The target is a DHHA1 domain-containing protein from Betaproteobacteria, possibly a single domain of it.

Target sequence: RAKAELAVHAGAKLLDDAKDLGAAKLVAAQIEADAAALREIVTDLSGKSDNAVILLAAVNDGKISLCAGVSKPLTGKVKAGDLVKFAAEQVGGKGGGRPDLAQAGGTDAGKLPEMLVSVESWLCQKLS

Starting binder sequence: DDIFSYYDLGDENDRLYYATLYLATYRYLKEKGIERELSFEEFKEVVRENPEINDILGYIFINLDKLDEEDKRILDKMMKKFLEIAKQQ

Predicted starting complex, target first:
Amino acid sequence: RAKAELAVHAGAKLLDDAKDLGAAKLVAAQIEADAAALREIVTDLSGKSDNAVILLAAVNDGKISLCAGVSKPLTGKVKAGDLVKFAAEQVGGKGGGRPDLAQAGGTDAGKLPEMLVSVESWLCQKLS
Amino acid sequence: DDIFSYYDLGDENDRLYYATLYLATYRYLKEKGIERELSFEEFKEVVRENPEINDILGYIFINLDKLDEEDKRILDKMMKKFLEIAKQQ
Repeated sequence: RAKAELAVHAGAKLLDDAKDLGAAKLVAAQIEADAAALREIVTDLSGKSDNAVILLAAVNDGKISLCAGVSKPLTGKVKAGDLVKFAAEQVGGKGGGRPDLAQAGGTDAGKLPEMLVSVESWLCQKLS
Repeated sequence: DDIFSYYDLGDENDRLYYATLYLATYRYLKEKGIERELSFEEFKEVVRENPEINDILGYIFINLDKLDEEDKRILDKMMKKFLEIAKQQ
């Protein structure tokens, strides 16, 4: 619990650096966290805004954890489950979830930077 | 929005999600002393009522390659069961 609270505090700065795409703010980043902390940070960031799209990744013991979040007012246009499936396929993983919160695993950490960069283009297409 | 309405059981990735969620639910109930097979409706109800199952689900997803034999049997059984349900649609 103390780890999760520290991770949520550290994650709050991620929204300050979010990329503003007009209709949405995008955070796509790798951070140090376990899967539960990742989900808590994603939930917090997406809950702080009406138009956030969040994808966070963490690597532990060579395995990738992914968590995607979409602010609830935006879930009619962008679904977290679709984002996390798009991301997981690129890193050799599987996942899914709700329109506002989704989780996945992955195995190919070498592909993680390229995947994170790809999210902006994917999101721009969903928003247009 | 109900997560059970967003998935296509004809899609292998969606089946894996539901099967993994069932395994997480099974582990959750086992820790509480409940070991039995759930109907699909019971499974959905337990998931809706117990959001902490999502912590277990996340752990299972990142450790899919390290499941023990009991977990593998449950996952495989549920993959097959959900495929059968998809074929009836």

All structures and effects on binding described here are computed, and none is measured.

The first mutant swaps leucine 57 to lysine in the binder's third helix, where the leucine only grazes the target's Gln103. There is reason to expect that the swap makes binding weaker, and the starting design remains the running best. The mutant cannot be placed reliably on the target, so there are no new contacts to read. A charge may be poorly tolerated where a hydrophobic side chain helps hold the binder together.

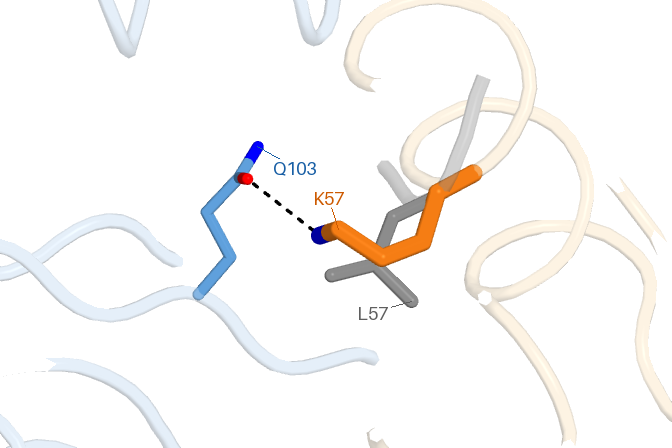
Leucine 57 to lysine near the target's Gln103, with the old side chain in gray, the new one in orange and target residues in blue. Each close-up shows one of several predicted models, with close polar atoms joined by dashes; the description keeps to bonds found in a majority of the models.

The next swap is phenylalanine 61 to methionine, also in the third helix, where the ring rests on the target's Gly95. Set against the running best, this mutant is indistinguishable in predicted binding and is not kept. Met61 lies against the target's Gly95 and Gly96, and the binder's Asn13 now meets the target's Lys85. Glycines leave a strand's backbone exposed, and a flexible hydrophobic chain seems to cover it about as well as a ring.

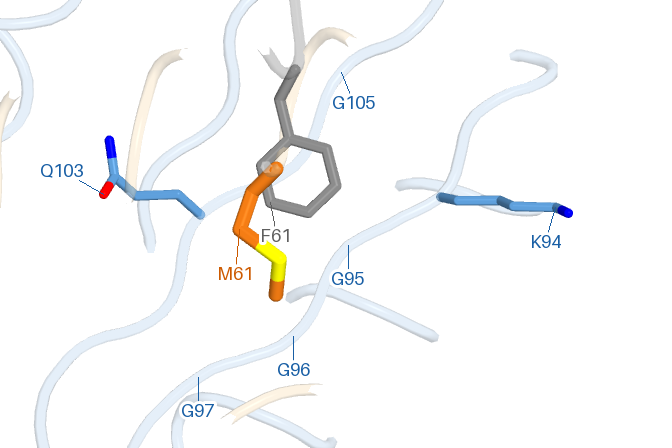
Phenylalanine 61 to methionine, with the target's Lys94, Gly95, Gly96, Gly97, Gln103 and Gly105.

Lysine 66 to histidine changes a binder loop residue whose positive charge sits close to that of the target's Lys63. Placed in the running best, the swap leaves modelled binding where it was and is dropped. His66 makes only slight contact with that lysine. Removing the like charge is apparently not enough by itself, perhaps because solvent already screens the repulsion.

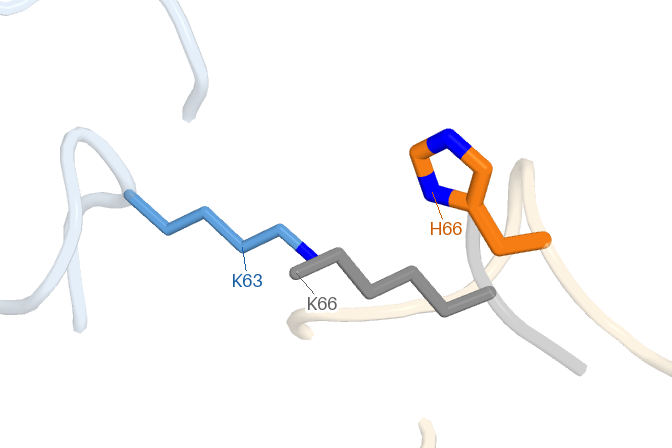
Lysine 66 to histidine beside the target's Lys63.

Tyrosine 17 to phenylalanine removes the hydroxyl from a first-helix ring that lies over the target's Gly96 and Gly97. The expectation is that binding becomes neither stronger nor weaker, so tyrosine stays. Phe17 covers the same glycines, while the binder's Phe61 picks up the target's Lys94 and Ala104, and its Leu64 also reaches Lys94. In this pose the hydroxyl appears dispensable.

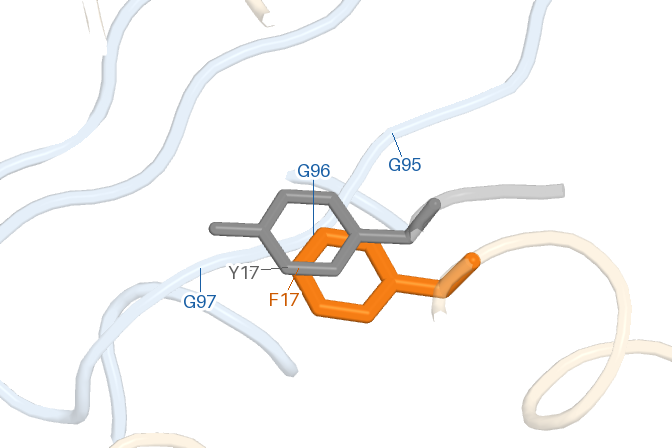
Tyrosine 17 to phenylalanine, with the target's Gly95, Gly96 and Gly97.

Tyrosine 7 to glutamate alters a loop position near the binder's N-terminus that has no lasting contact with the target. Compared with the running best, the mutant is predicted to bind about equally well and is set aside. Glu7 finds no steady partner either, which probably explains why so different a side chain matters so little.

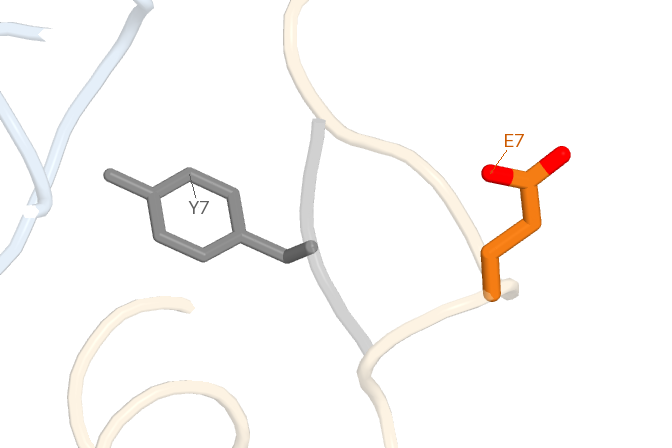
Tyrosine 7 to glutamate, with the old binder laid onto the new pose and no target residue close enough to draw.

The next mutant combines aspartate 14 to leucine with lysine 66 to tryptophan. The binder's Asp14, in the first helix, forms a salt bridge with the target's Lys85, and its Lys66 sits near the target's Lys63. Together the swaps shift predicted binding favorably, and this mutant becomes the running best.

The pose moves. Leu14 brushes the target's Gly97 and Arg98, and Trp66 lies against its Lys63 and Thr107. The binder's Asp1 now pairs with the target's Lys72 and its Asn13 meets Gly81, although its Asp11 comes near the like-charged Asp82 of the target. A broad indole can cover a lysine's hydrocarbon stem, but this mutant cannot divide the credit between the swaps.

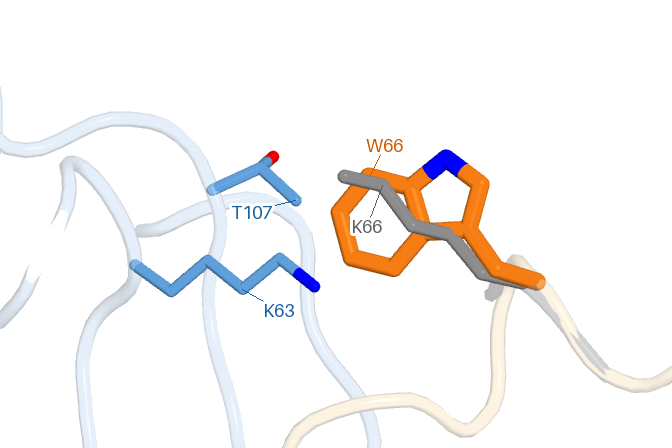
Lysine 66 to tryptophan with the target's Lys63 and Thr107, the old binder laid onto the new pose.

Aspartate 1 to tyrosine comes paired with tyrosine 17 to aspartate. The binder's terminal Asp1 has its salt bridge to the target's Lys72, and its Tyr17 now rests on Gly97 and Arg98. There is reason to expect weaker binding, and neither swap is kept. Tyr1 hydrogen-bonds to the target's Asp100, while Asp17 bridges to Lys85 and touches Gly96. The binder's Asn13 loses its hold on the target's Gly81 and Asp82. A new salt bridge may be poor compensation for a ring over the glycine-rich strand, though either swap could be responsible.

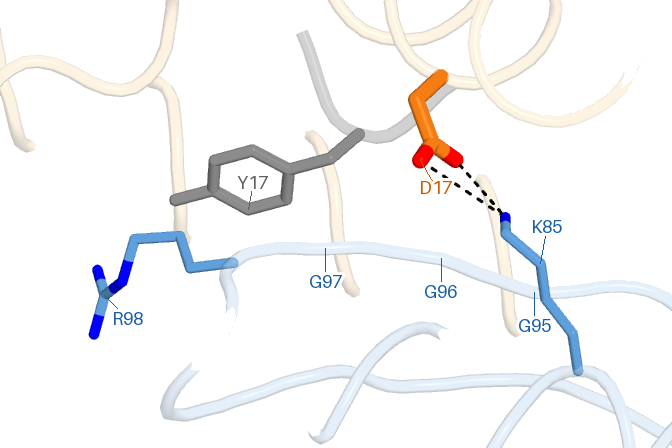
Tyrosine 17 to aspartate, with the target's Lys85, Gly95, Gly96, Gly97 and Arg98.

Asparagine 63 to lysine replaces a third-helix residue that hydrogen-bonds to the target's own Lys63. Against the running best, the mutant's computed binding is inferior, so the asparagine stays. The new lysine makes no stable contact. The likely reason is that an amide can accept a hydrogen bond from the target's lysine, whereas another positive group cannot and is repelled.

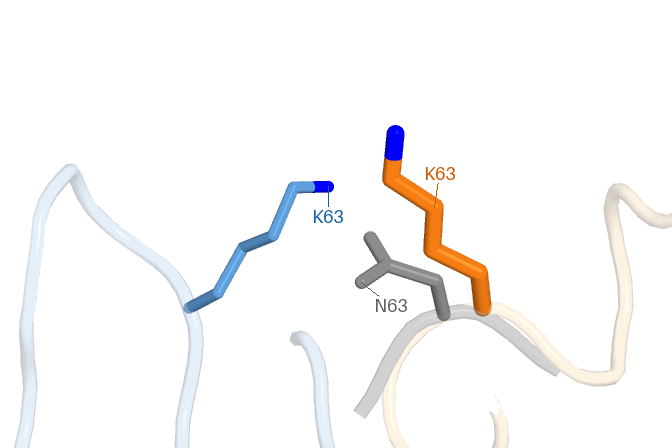
The binder's asparagine 63 to lysine, beside the target's Lys63.

Leucine 16 to lysine changes a first-helix residue that sits against the target's Gly95. In the running best, the swap shifts predicted binding very unfavorably and is discarded. No dependable pose emerges. Plausibly, a charge is costly to bury against the glycine, especially with the target's Lys85 nearby.

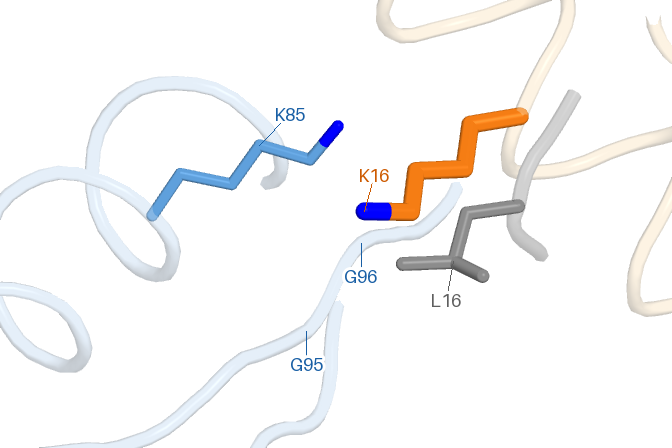
Leucine 16 to lysine, with the target's Lys85, Gly95 and Gly96.

Tyrosine 6 to asparagine shortens a binder loop residue that lies on the target's Arg98 and Pro99 and hydrogen-bonds to Asp100. Binding is expected to be neither stronger nor weaker, and the running best is unchanged. Asn6 has no lasting contact, and the binder's Trp66 loses touch with the target's Thr107. The contacts do not explain why these losses cost so little; this loop may simply contribute less than it appears to.

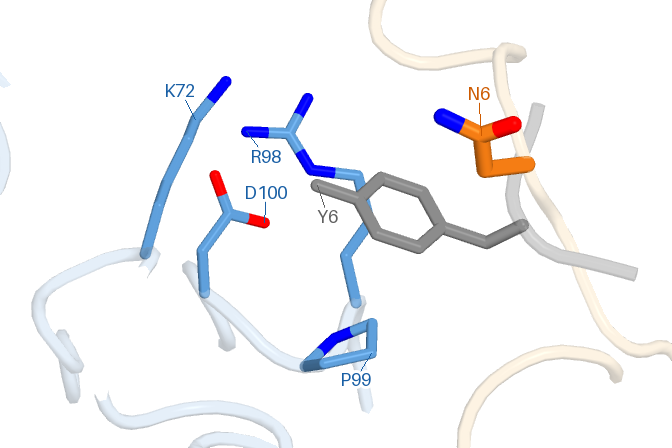
Tyrosine 6 to asparagine, with the target's Lys72, Arg98, Pro99 and Asp100.

Isoleucine 62 to threonine alters a third-helix residue that presses on the target's Lys63 and Ser65. Set against the running best, this mutant is far superior in predicted binding and takes its place. Thr62 hydrogen-bonds to the target's Ser65. Threonine keeps isoleucine's branched shape but is smaller and carries a hydroxyl, so it probably gives the serine a polar partner where it previously faced only hydrocarbon.

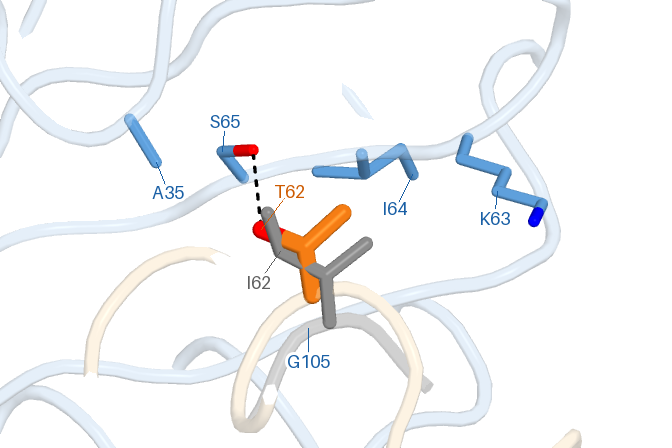
Isoleucine 62 to threonine, with the target's Ala35, Lys63, Ile64, Ser65 and Gly105.

Leucine 14 to aspartate restores the starting residue at a position where the binder's leucine now leans on the target's Arg98. The swap shifts modelled binding unfavorably, so Leu14 is retained. Asp14 regains its salt bridge with the target's Lys85, and the binder's Leu16, Tyr17 and Asn54 add contacts. However, its Glu12 loses a bridge to that same lysine, and its Asn13 lets go of the target's Gly81 and Asp82. Leucine thus has value of its own, perhaps by seating the first helix so that Asn13 can engage.

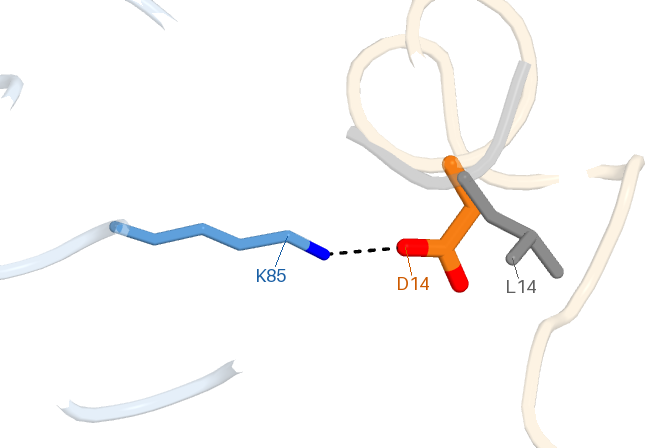
Leucine 14 to aspartate with the target's Lys85, the old binder laid onto the new pose.

Another mutant joins aspartate 1 to glutamate with leucine 64 to proline. The binder's Asp1 by now only skims the target's Lys72, while Leu64, in the loop after the third helix, rests on the target's Lys94. There is reason to expect much weaker binding, and both swaps are dropped. The complex has no trustworthy pose. Proline is the likelier cause, since it restricts the backbone within a run of contacting residues, but the swaps are not tested separately.

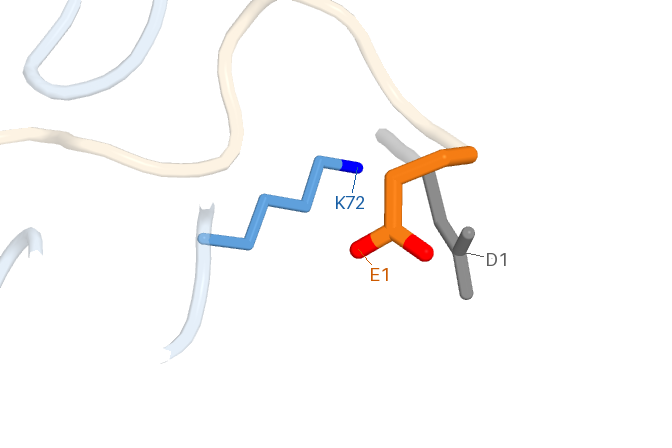
Aspartate 1 to glutamate near the target's Lys72.

Asparagine 54 to leucine changes a third-helix residue that lies against the target's Arg39. Compared with the running best, the mutant's computed binding is far superior, and it becomes the new running best. Leu54 has a backbone hydrogen bond to that arginine, while the binder's Glu12 loses its bridge to the target's Lys85. A backbone bond needs no particular side chain, so the contacts do not readily explain the gain. Leucine favors helices more than asparagine does and may steady this segment.

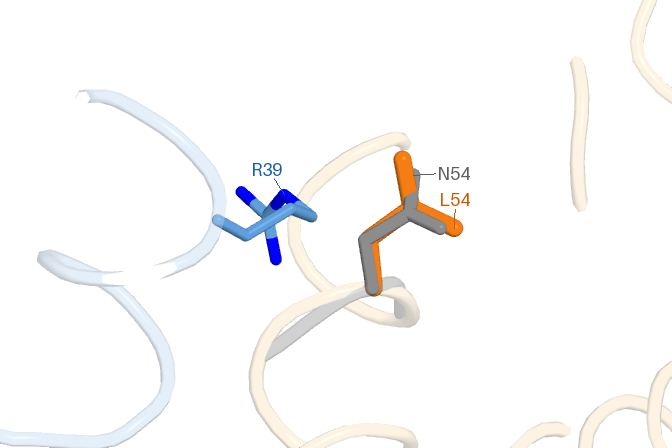
Asparagine 54 to leucine beside the target's Arg39.

Asparagine 13 to glutamate is combined with leucine 57 to isoleucine. The binder's Asn13 touches the target's Gly81, hydrogen-bonds to Asp82 and makes a backbone-to-backbone bond with Gly97; its Leu57 grazes the target's Gln103. The pair shifts predicted binding very unfavorably and is not kept.

Glu13 retains the backbone bond but turns toward the target's Lys85 and Gly96, forming a salt bridge with the lysine. Ile57 still only grazes Gln103, and the binder's Phe61 loses its backbone bond to the target's Gly105. Glutamate cannot replace an amide as a donor to Asp82, and isoleucine might disturb the third helix, so either could contribute.

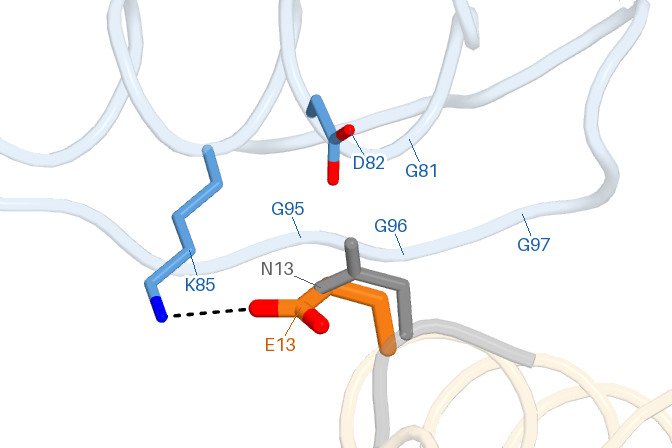
Asparagine 13 to glutamate, with the target's Gly81, Asp82, Lys85, Gly95, Gly96 and Gly97.

Threonine 62 to glycine is paired with tryptophan 66 to asparagine. The binder's Thr62 hydrogen-bonds to the target's Ser65, and its Trp66 covers Lys63 and Thr107. Binding is expected to be much weaker, so the running best stands. Gly62 has only glancing contact with the target's Lys63 and Gly105, Asn66 scarcely reaches that lysine, and the binder's Asp55 leaves the target's Ala36. The lost hydroxyl, the lost ring and a more flexible helix are all plausible causes that cannot be separated here.

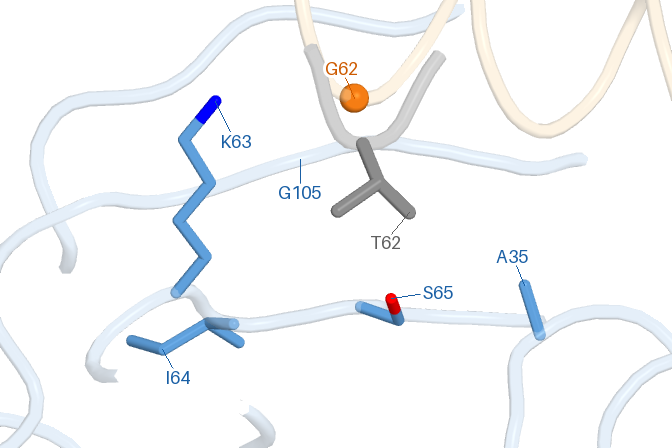
Threonine 62 to glycine, with the target's Ala35, Lys63, Ile64, Ser65 and Gly105.

The best design overall carries aspartate 14 to leucine, asparagine 54 to leucine, isoleucine 62 to threonine and lysine 66 to tryptophan. It is predicted to bind far better than the starting design, with a confidently modelled interface.

Final binder sequence: DDIFSYYDLGDENLRLYYATLYLATYRYLKEKGIERELSFEEFKEVVRENPEILDILGYIFTNLDWLDEEDKRILDKMMKKFLEIAKQQ

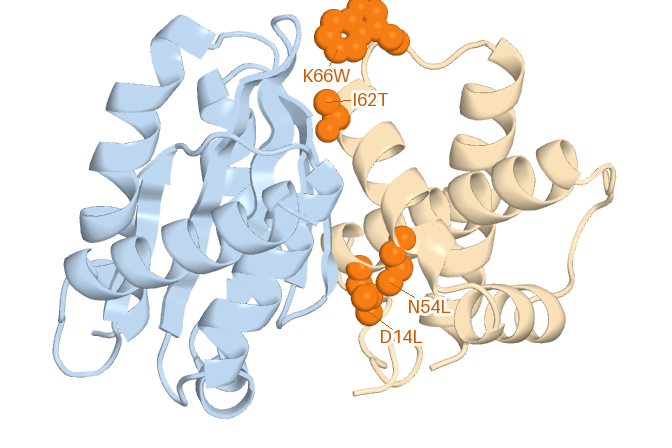
The final complex, with the target in pale blue, the binder in pale orange and the side chains that differ from the start as orange spheres.

Against this target, the predictions favor hydrophobic cover over the stretch from Lys94 to Arg98, supplied by the binder's Leu14, Leu16, Tyr17, Phe61 and Leu64. Phenylalanine at 17 and methionine at 61 serve about as well in the starting design. Around this cover, the favored design places small polar groups: Thr62 for the target's Ser65, Asn63 for its Lys63 and Asn13 for its Asp82. The binder's Asn13 and Phe61 also bond backbone to backbone with the target's Gly97 and Gly105. Leucine is preferred at binder position 54, beside Asp55 and its salt bridge to the target's Arg39. Tryptophan appears to suit position 66, though it is never tested alone, and positions 6 and 7 seem tolerant.

The predictions disfavor lysine at binder positions 16, 57 and 63, and aspartate at 14. Acidic residues at 13 or 17, proline at 64 and the shrinking of both 62 and 66 also call for caution, although that evidence comes only from paired swaps. Every mutant that gives position 13, 14 or 17 a salt bridge to the target's Lys85 is predicted to bind worse, so that bridge seems a poor trade for the packing and hydrogen bonds it displaces.